Interviewer: The target is the sulfatase-modifying factor protein from Treponema: MTRQKLASSADVVSIGVDSKYKLVAIPGSKYRMGATQVTQHLYKKVMGENPSSFGWGITGNRPVENLSWFDAVYFCNKLSMIEGLTPAYSVDGKTAPAFWGYTPHHGEGIASCVECNFSANGYRLPTNDEWEEAADGGESYTYSGSDKLDEVGWYRDNSKNETHPVAQKKPNGYGLYDMSGNVWEWVWDTHPSDPALRFGRGGSYCYYDETCRVADRGISAASKQDKRYGFRLLRPF

The starting nanobody, numbered sequentially along its chain, is: QLQLVESGGGLVQAGGSMRLSCAASRNVDNYYVGWHRQAPGKQRELVAKIFDDDTDYADSVKGRFTISRDNTKNTVYLQMNSLKVEDTAVYYCAAGPNPYVWKYWGQGTQVTVSS

A model of the two together, with the target as the first chain:
Amino acid sequence: MTRQKLASSADVVSIGVDSKYKLVAIPGSKYRMGATQVTQHLYKKVMGENPSSFGWGITGNRPVENLSWFDAVYFCNKLSMIEGLTPAYSVDGKTAPAFWGYTPHHGEGIASCVECNFSANGYRLPTNDEWEEAADGGESYTYSGSDKLDEVGWYRDNSKNETHPVAQKKPNGYGLYDMSGNVWEWVWDTHPSDPALRFGRGGSYCYYDETCRVADRGISAASKQDKRYGFRLLRPF
Amino acid sequence: QLQLVESGGGLVQAGGSMRLSCAASRNVDNYYVGWHRQAPGKQRELVAKIFDDDTDYADSVKGRFTISRDNTKNTVYLQMNSLKVEDTAVYYCAAGPNPYVWKYWGQGTQVTVSS
């Protein structure tokens, strides 16, 4: 009567605040990764505002962008608290981001160090290694899901110099979309030569194909609101 | 593919000035663009870089060299003033999304500073 779902269908869950945002369990790992970049709709629902440079469109299904790395970690903790999860990030021992002395989207950073509790069950940014594992898709293509970027990503040659709605291209072997192109994705890691810099992964709508390779890394100041940068969520088991 | 072509090199007297040009075959305004140099027997070193309006320079050239761009011509310049014999090198233009990993390189232009 009820058709038995394959293990892959049991590996996909929705988040509570936006049933359209899916999390996919990554085979052999202890985390779920967002199937898409965080959308303008999801971001606005959690943060109350949309900083993006590109328009809302029909349903706010373009990636959110024009946000700093600090805005992204603020979002993660706020979403975790809404869902009753243990937040991953803290500033001066405080996990509630309202107490960080930080106002999102105002172009300034947080002076104190942001700490990450990797044992927490709340939402966070992936590390470089987690992002790369998920983007590999078990397939080891040049781009996430194909050796042909046009099949899987929005980049300089096909984007018309703008972001596009998430999940309009082919996914990788894990069912993850847009890990090559569209927007750079903020990750946790600092640059070893300068702690004010954080990495971005995947390239963006305004870069040539070589920059969108799974292995490539972008760099930007953590405090910069950059229209080329968004993020996707990771949630541990 | 993105190609970079340097020009403007040659022979110049110490204390003189020279401007190098890096013409890009396609738009590079979202990329770091940098001038590197390699003197005989030495490793290639980054001399100057530009990203958006942000510029940065090696200590050995700070105050003497200026990097700039003209987005309407897809061209990046290196203005070199108060040249020293130690500035003698092949100068390369490079571009990348990341100033620690340069993806596109020109073929280089020789700059020779005579005493």

Designer: Every structure and outcome here comes from computation, not from a laboratory measurement.

Interviewer: The first variant is G96S+P97T+V101E, in the binder's CDR3. What happens?

Designer: P97 rests against target W184, Y207 and T211, while G96 and V101 have no stable partner. The modelled interaction gets stronger, and this variant becomes the incumbent. T97 keeps the aromatic contacts and hydrogen-bonds to the target backbone at R217 and I219, though binder Y31, N98 and Y100 give up some contacts. S96 and E101 find no partner. Threonine offers hydrogen-bond donors that proline lacks, which may help, but the credit belongs to the set.

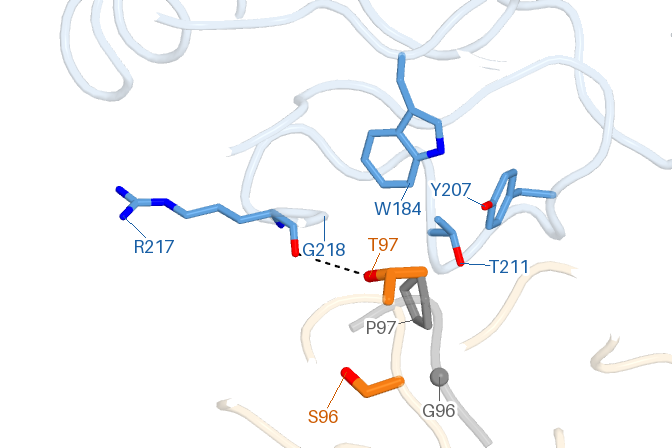
P97T and G96S, with old side chains in gray, new ones in orange, and target W184, Y207, T211, R217 and G218 in blue. Throughout, dashed lines are the polar contacts of just the one model drawn; the text goes by what most predictions agree on, which may be fewer bonds.

Interviewer: What about D54S, in CDR2?

Designer: D54 only grazes target K224. The modelled interaction is essentially unchanged, so the incumbent stays. S54 makes no lasting contact, suggesting that the aspartate contributes little here.

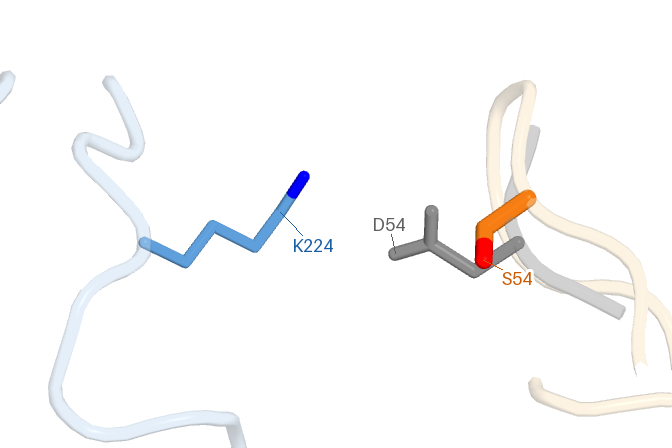
D54S beside target K224.

Interviewer: And F51D, in the same loop?

Designer: F51 lies against target K224. The modelled interaction gets much weaker, and the mutation is dropped. No reliable binding pose emerges, so there are no new contacts to read. Binder D52 already pairs with target K224 and R228, so a second acid beside it may bring repulsion while sacrificing the ring's packing.

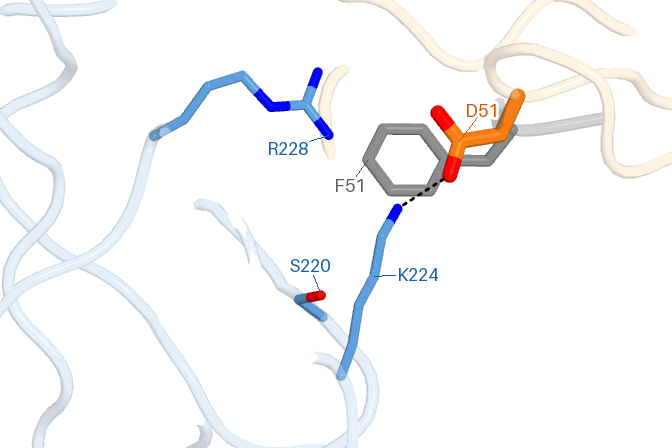
F51D with target S220, K224 and R228.

Interviewer: What does D52Y do next door?

Designer: D52 forms those salt bridges with target K224 and R228, but also sits near the target's negative D226. The modelled interaction strengthens, and Y52 joins the incumbent. The tyrosine has no consistent contact, yet the pose shifts. Binder T97 gains a backbone hydrogen bond to target R228, binder E101 bonds to target H191, and binder Y100 trades target H191 for I219. Binder N30 and Y31 lose hydrogen bonds. The benefit may come from relieving repulsion and letting CDR3 resettle.

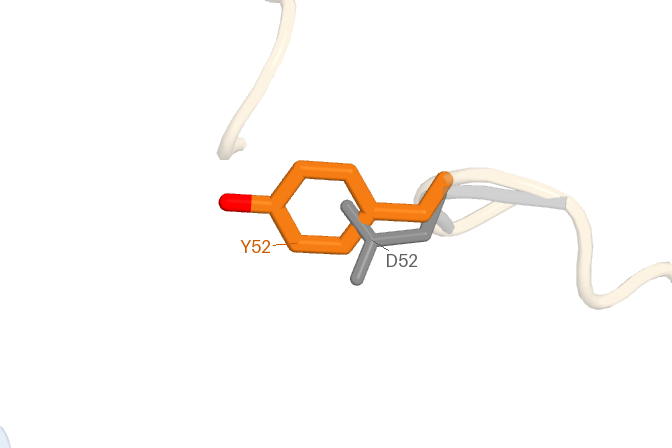
D52Y, with the old binder laid onto the new pose.

Interviewer: How does R26K+Y31W+T97M fare?

Designer: In CDR1, R26 touches target Y208 and forms a salt bridge with D209, while Y31 leans on target Y207 and Y208. T97 meets target W184, Y207 and R228. The result is a far weaker modelled interaction, with no dependable placement, and the incumbent stands. Tryptophan and methionine may crowd the aromatic patch, and lysine lacks arginine's flat packing surface, but their effects cannot be separated.

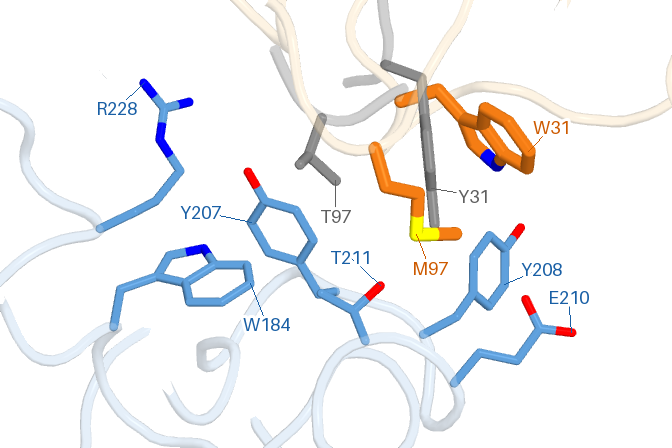
T97M and Y31W among target W184, Y207, Y208, E210, T211 and R228.

Interviewer: What comes of Y31F+N98Y+Y100A?

Designer: Y31 sits on target Y207 and Y208, N98 on target I219, and Y100 on target L197 and I219. The modelled interaction weakens sharply, the pose is uncertain, and none of these is kept. Removing a hydroxyl, enlarging one side chain and stripping another of its ring could each spoil the fit.

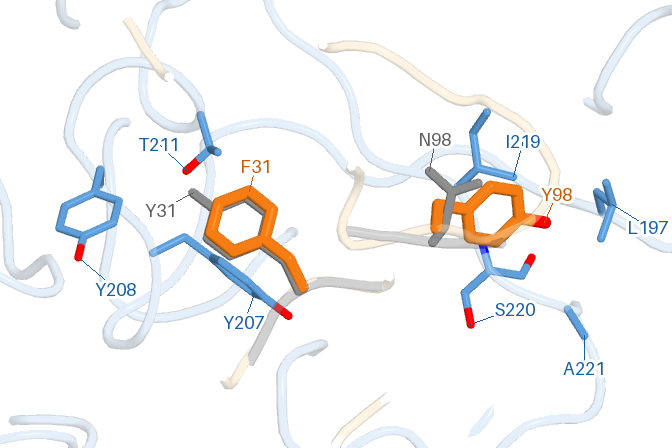
N98Y and Y31F laid onto the earlier pose, with target L197, Y207, Y208, T211, I219, S220 and A221.

Interviewer: And Y31D+E101R+Y104F?

Designer: Y31 contacts the same target tyrosines. E101 now hydrogen-bonds to target H191, pairs with R217 and touches I219. Y104, in CDR3, lies against target E210 and hydrogen-bonds to it. This variant's modelled interaction is much weaker, without a credible pose, so it is set aside. Arginine at 101 would face a positive charge, aspartate at 31 loses aromatic packing, and phenylalanine at 104 lacks the hydroxyl. Any could contribute.

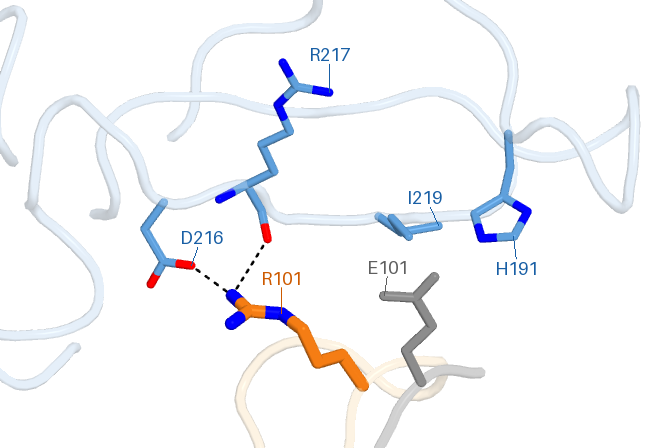
E101R with target H191, D216, R217 and I219.

Interviewer: What about T97D alone?

Designer: T97 nestles against target W184 and Y207, and its backbone bonds to target R228. The modelled interaction holds about level, and the incumbent keeps threonine. D97 touches target Y207 and T211 but approaches the negative D216. Binder Y31 gains hydrogen bonds to target T211 and the Y208 backbone, and binder K103 to the target's R217 backbone, while binder N30 lets go of target Y207. Gains and losses plausibly cancel.

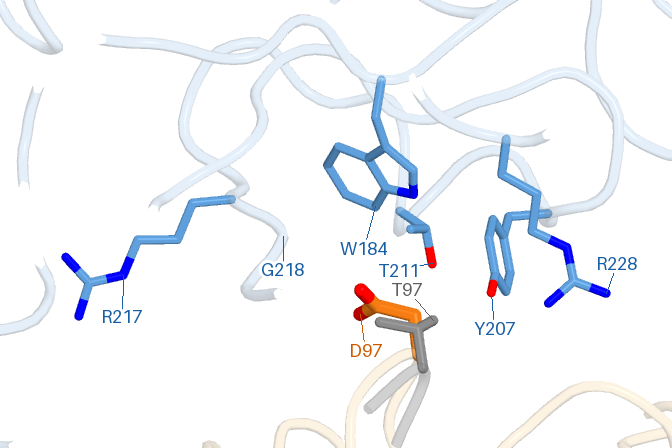
T97D with target W184, Y207, T211, R217, G218 and R228.

Interviewer: Back in CDR1, what does R26S do?

Designer: R26 lies along target Y208 and pairs with target D209. With serine, the modelled interaction becomes far weaker and the binder cannot be placed reliably, so arginine stays. A short, neutral side chain probably supplies neither the packing nor the charge that this acidic edge of the site favors.

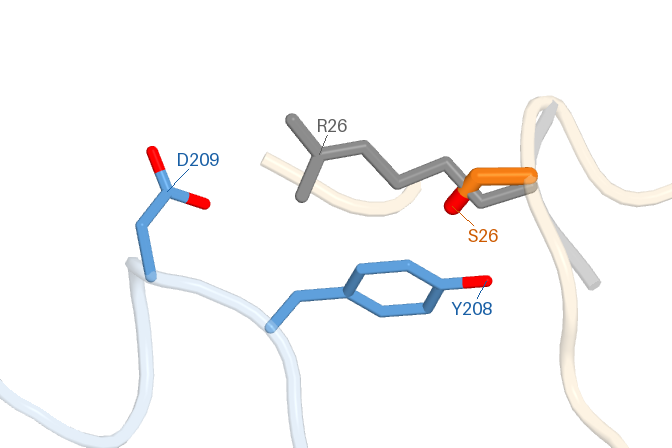
R26S laid onto the earlier pose, with target Y208 and D209.

Interviewer: And Y31F by itself?

Designer: Y31 presses against target Y207 and Y208. The modelled interaction weakens greatly, leaving no trustworthy pose, and tyrosine is retained. The incumbent's contacts do not explain this, since phenylalanine keeps the ring. Y31 does hydrogen-bond to the target in the starting design and the T97D variant, so its hydroxyl may matter more than this pose shows.

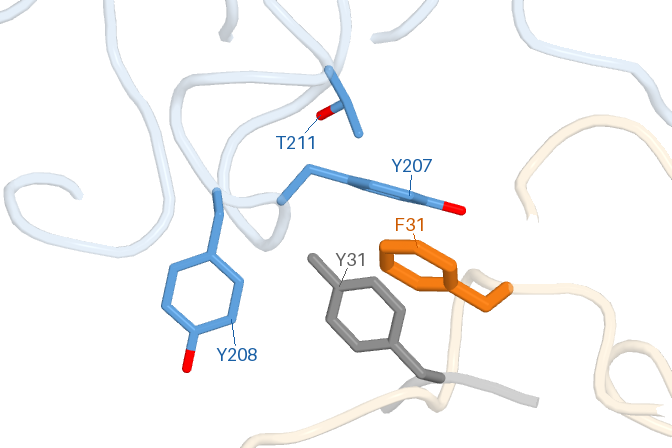
Y31F with target Y207, Y208 and T211.

Interviewer: What happens with Y100G?

Designer: Y100 covers target L197 and I219. A much weaker modelled interaction follows, with no settled pose, and the incumbent is unchanged. Glycine probably leaves that hydrophobic patch uncovered, and it may also make CDR3 too flexible.

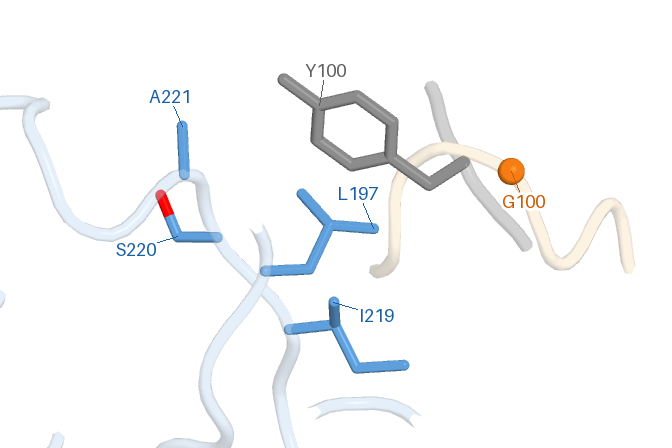
Y100G with target L197, I219, S220 and A221.

Interviewer: How about T97V+E101P+K103S?

Designer: T97 contacts target W184, Y207 and R228, E101 engages target H191, R217 and I219, and K103 forms a salt bridge with target D216. The modelled interaction gets far weaker, no clear pose appears, and the variant is discarded. It removes the loop's charged partners for adjacent target residues, and proline could distort the backbone, though no single mutation can be blamed.

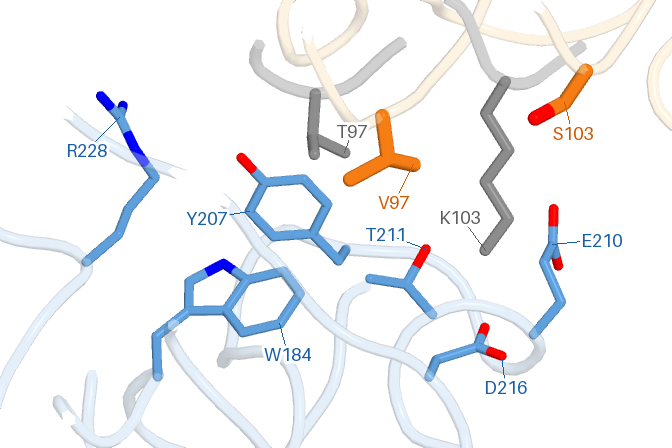
T97V and K103S with target W184, Y207, E210, T211, D216 and R228.

Interviewer: What does N27T+D29S+Y104F give?

Designer: In CDR1, N27 touches and hydrogen-bonds to target R156, with a backbone bond to target Y208, and D29 pairs with the same arginine. Y104 bonds to and rests on target E210. The modelled interaction is weaker by a wide margin, with the pose unresolved, so the incumbent remains. Losing polar contacts around R156, E210 or both is a plausible cause.

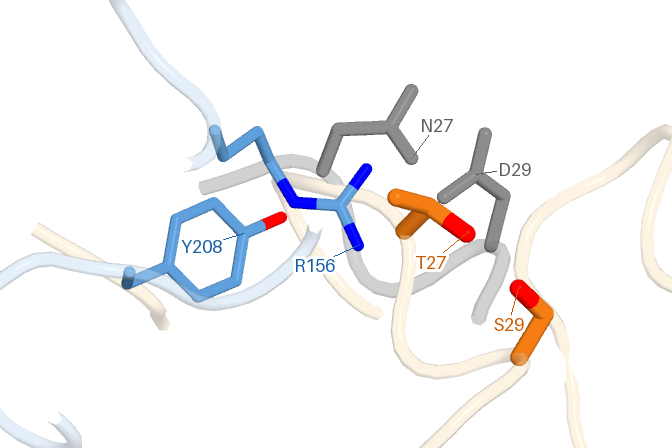
N27T and D29S with target R156 and Y208.

Interviewer: What does F51D do on the current incumbent?

Designer: F51 now has no persistent contact with the target. The modelled interaction gets stronger, and D51 is carried forward. It forms a salt bridge with target R228. Binder R26 regains its starting salt bridge with target D157, and binder N30 gains contacts with target N161 and C206 while losing its packing against Y207. Binder T97 loses its backbone bond to R228. This same mutation is strongly unfavorable beside D52. With tyrosine there instead, the phenylalanine seems dispensable, and D51 can probably reach the arginine without competition from an adjacent acid.

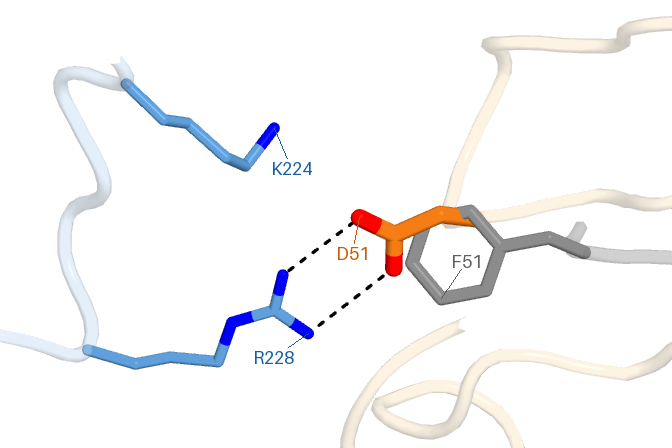
F51D with target K224 and R228.

Interviewer: And R26I+Y31Q+Y100W?

Designer: R26 contacts target D157 and Y208. Y31 rests on target Y207 and Y208 and now bonds to the latter's backbone, while Y100 covers target L197 and I219. The modelled interaction turns much weaker, with no convincing pose, and the incumbent holds. Isoleucine removes a charge, glutamine removes a ring, and tryptophan may be too bulky, but their individual shares are unknown.

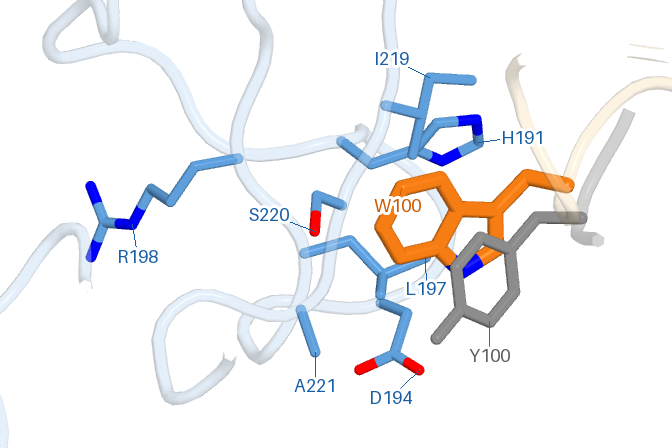
Y100W laid onto the earlier pose, with target H191, D194, L197, R198, I219, S220 and A221.

Interviewer: What about D51N+E101G+Y104H?

Designer: D51 pairs with target R228, E101 engages target H191, R217 and I219, and Y104 meets target E210. Together the mutations weaken the modelled interaction greatly and leave the placement in doubt, so they are not adopted. Neutralizing both acids would remove their salt bridges to the target arginines, a likely cost, and histidine may not reach as tyrosine does.

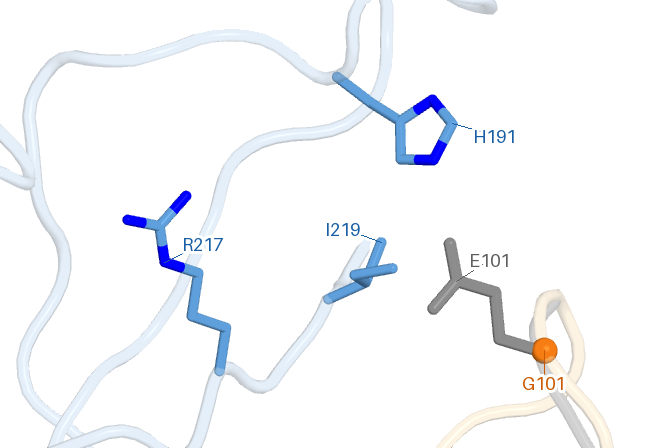
E101G with target H191, R217 and I219.

Interviewer: Which design is best overall?

Designer: The one carrying F51D+D52Y+G96S+P97T+V101E. Its modelled interaction is far stronger than the starting design's, and its interface is predicted with confidence, with binder Y52 now against target K227. Its sequence is: QLQLVESGGGLVQAGGSMRLSCAASRNVDNYYVGWHRQAPGKQRELVAKIDYDDTDYADSVKGRFTISRDNTKNTVYLQMNSLKVEDTAVYYCAASTNPYEWKYWGQGTQVTVSS

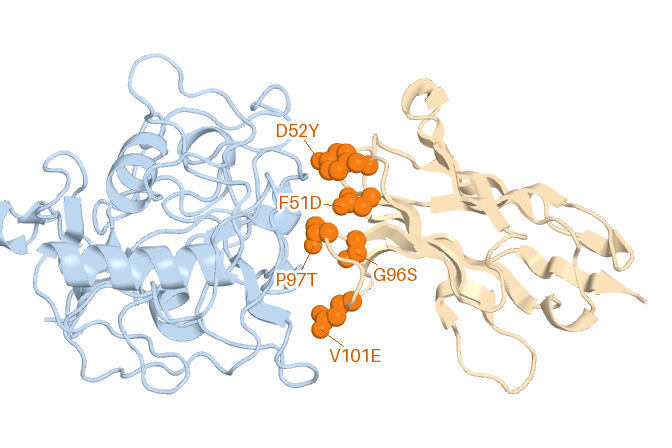
The final complex, with the target in pale blue, the binder in pale orange and side chains that differ from the start as orange spheres.

Interviewer: So what does this target want from a binder?

Designer: The predictions favor aromatic packing surrounded by matched charges. Single mutations give the clearest evidence: binder position 31 favors tyrosine, hydroxyl included, against target Y207 and Y208. Position 100 favors a ring over target L197 and I219, and position 26 a long positive side chain near target D157 and Y208. Aspartate at 51 suits target R228 when position 52 is tyrosine.

Combined mutations suggest, less directly, keeping binder E101 for target H191 and R217, binder K103 for target D216, binder Y104 for target E210, and binder N27 and D29 for target R156. There is some latitude at 97, where threonine and aspartate fare alike, and at 54, which tolerates serine.

The predictions argue against cutting back the side chains at 26 or 100, removing the hydroxyl at 31, and placing acids at both 51 and 52. They also favor revisiting a rejected mutation once its neighbor has changed.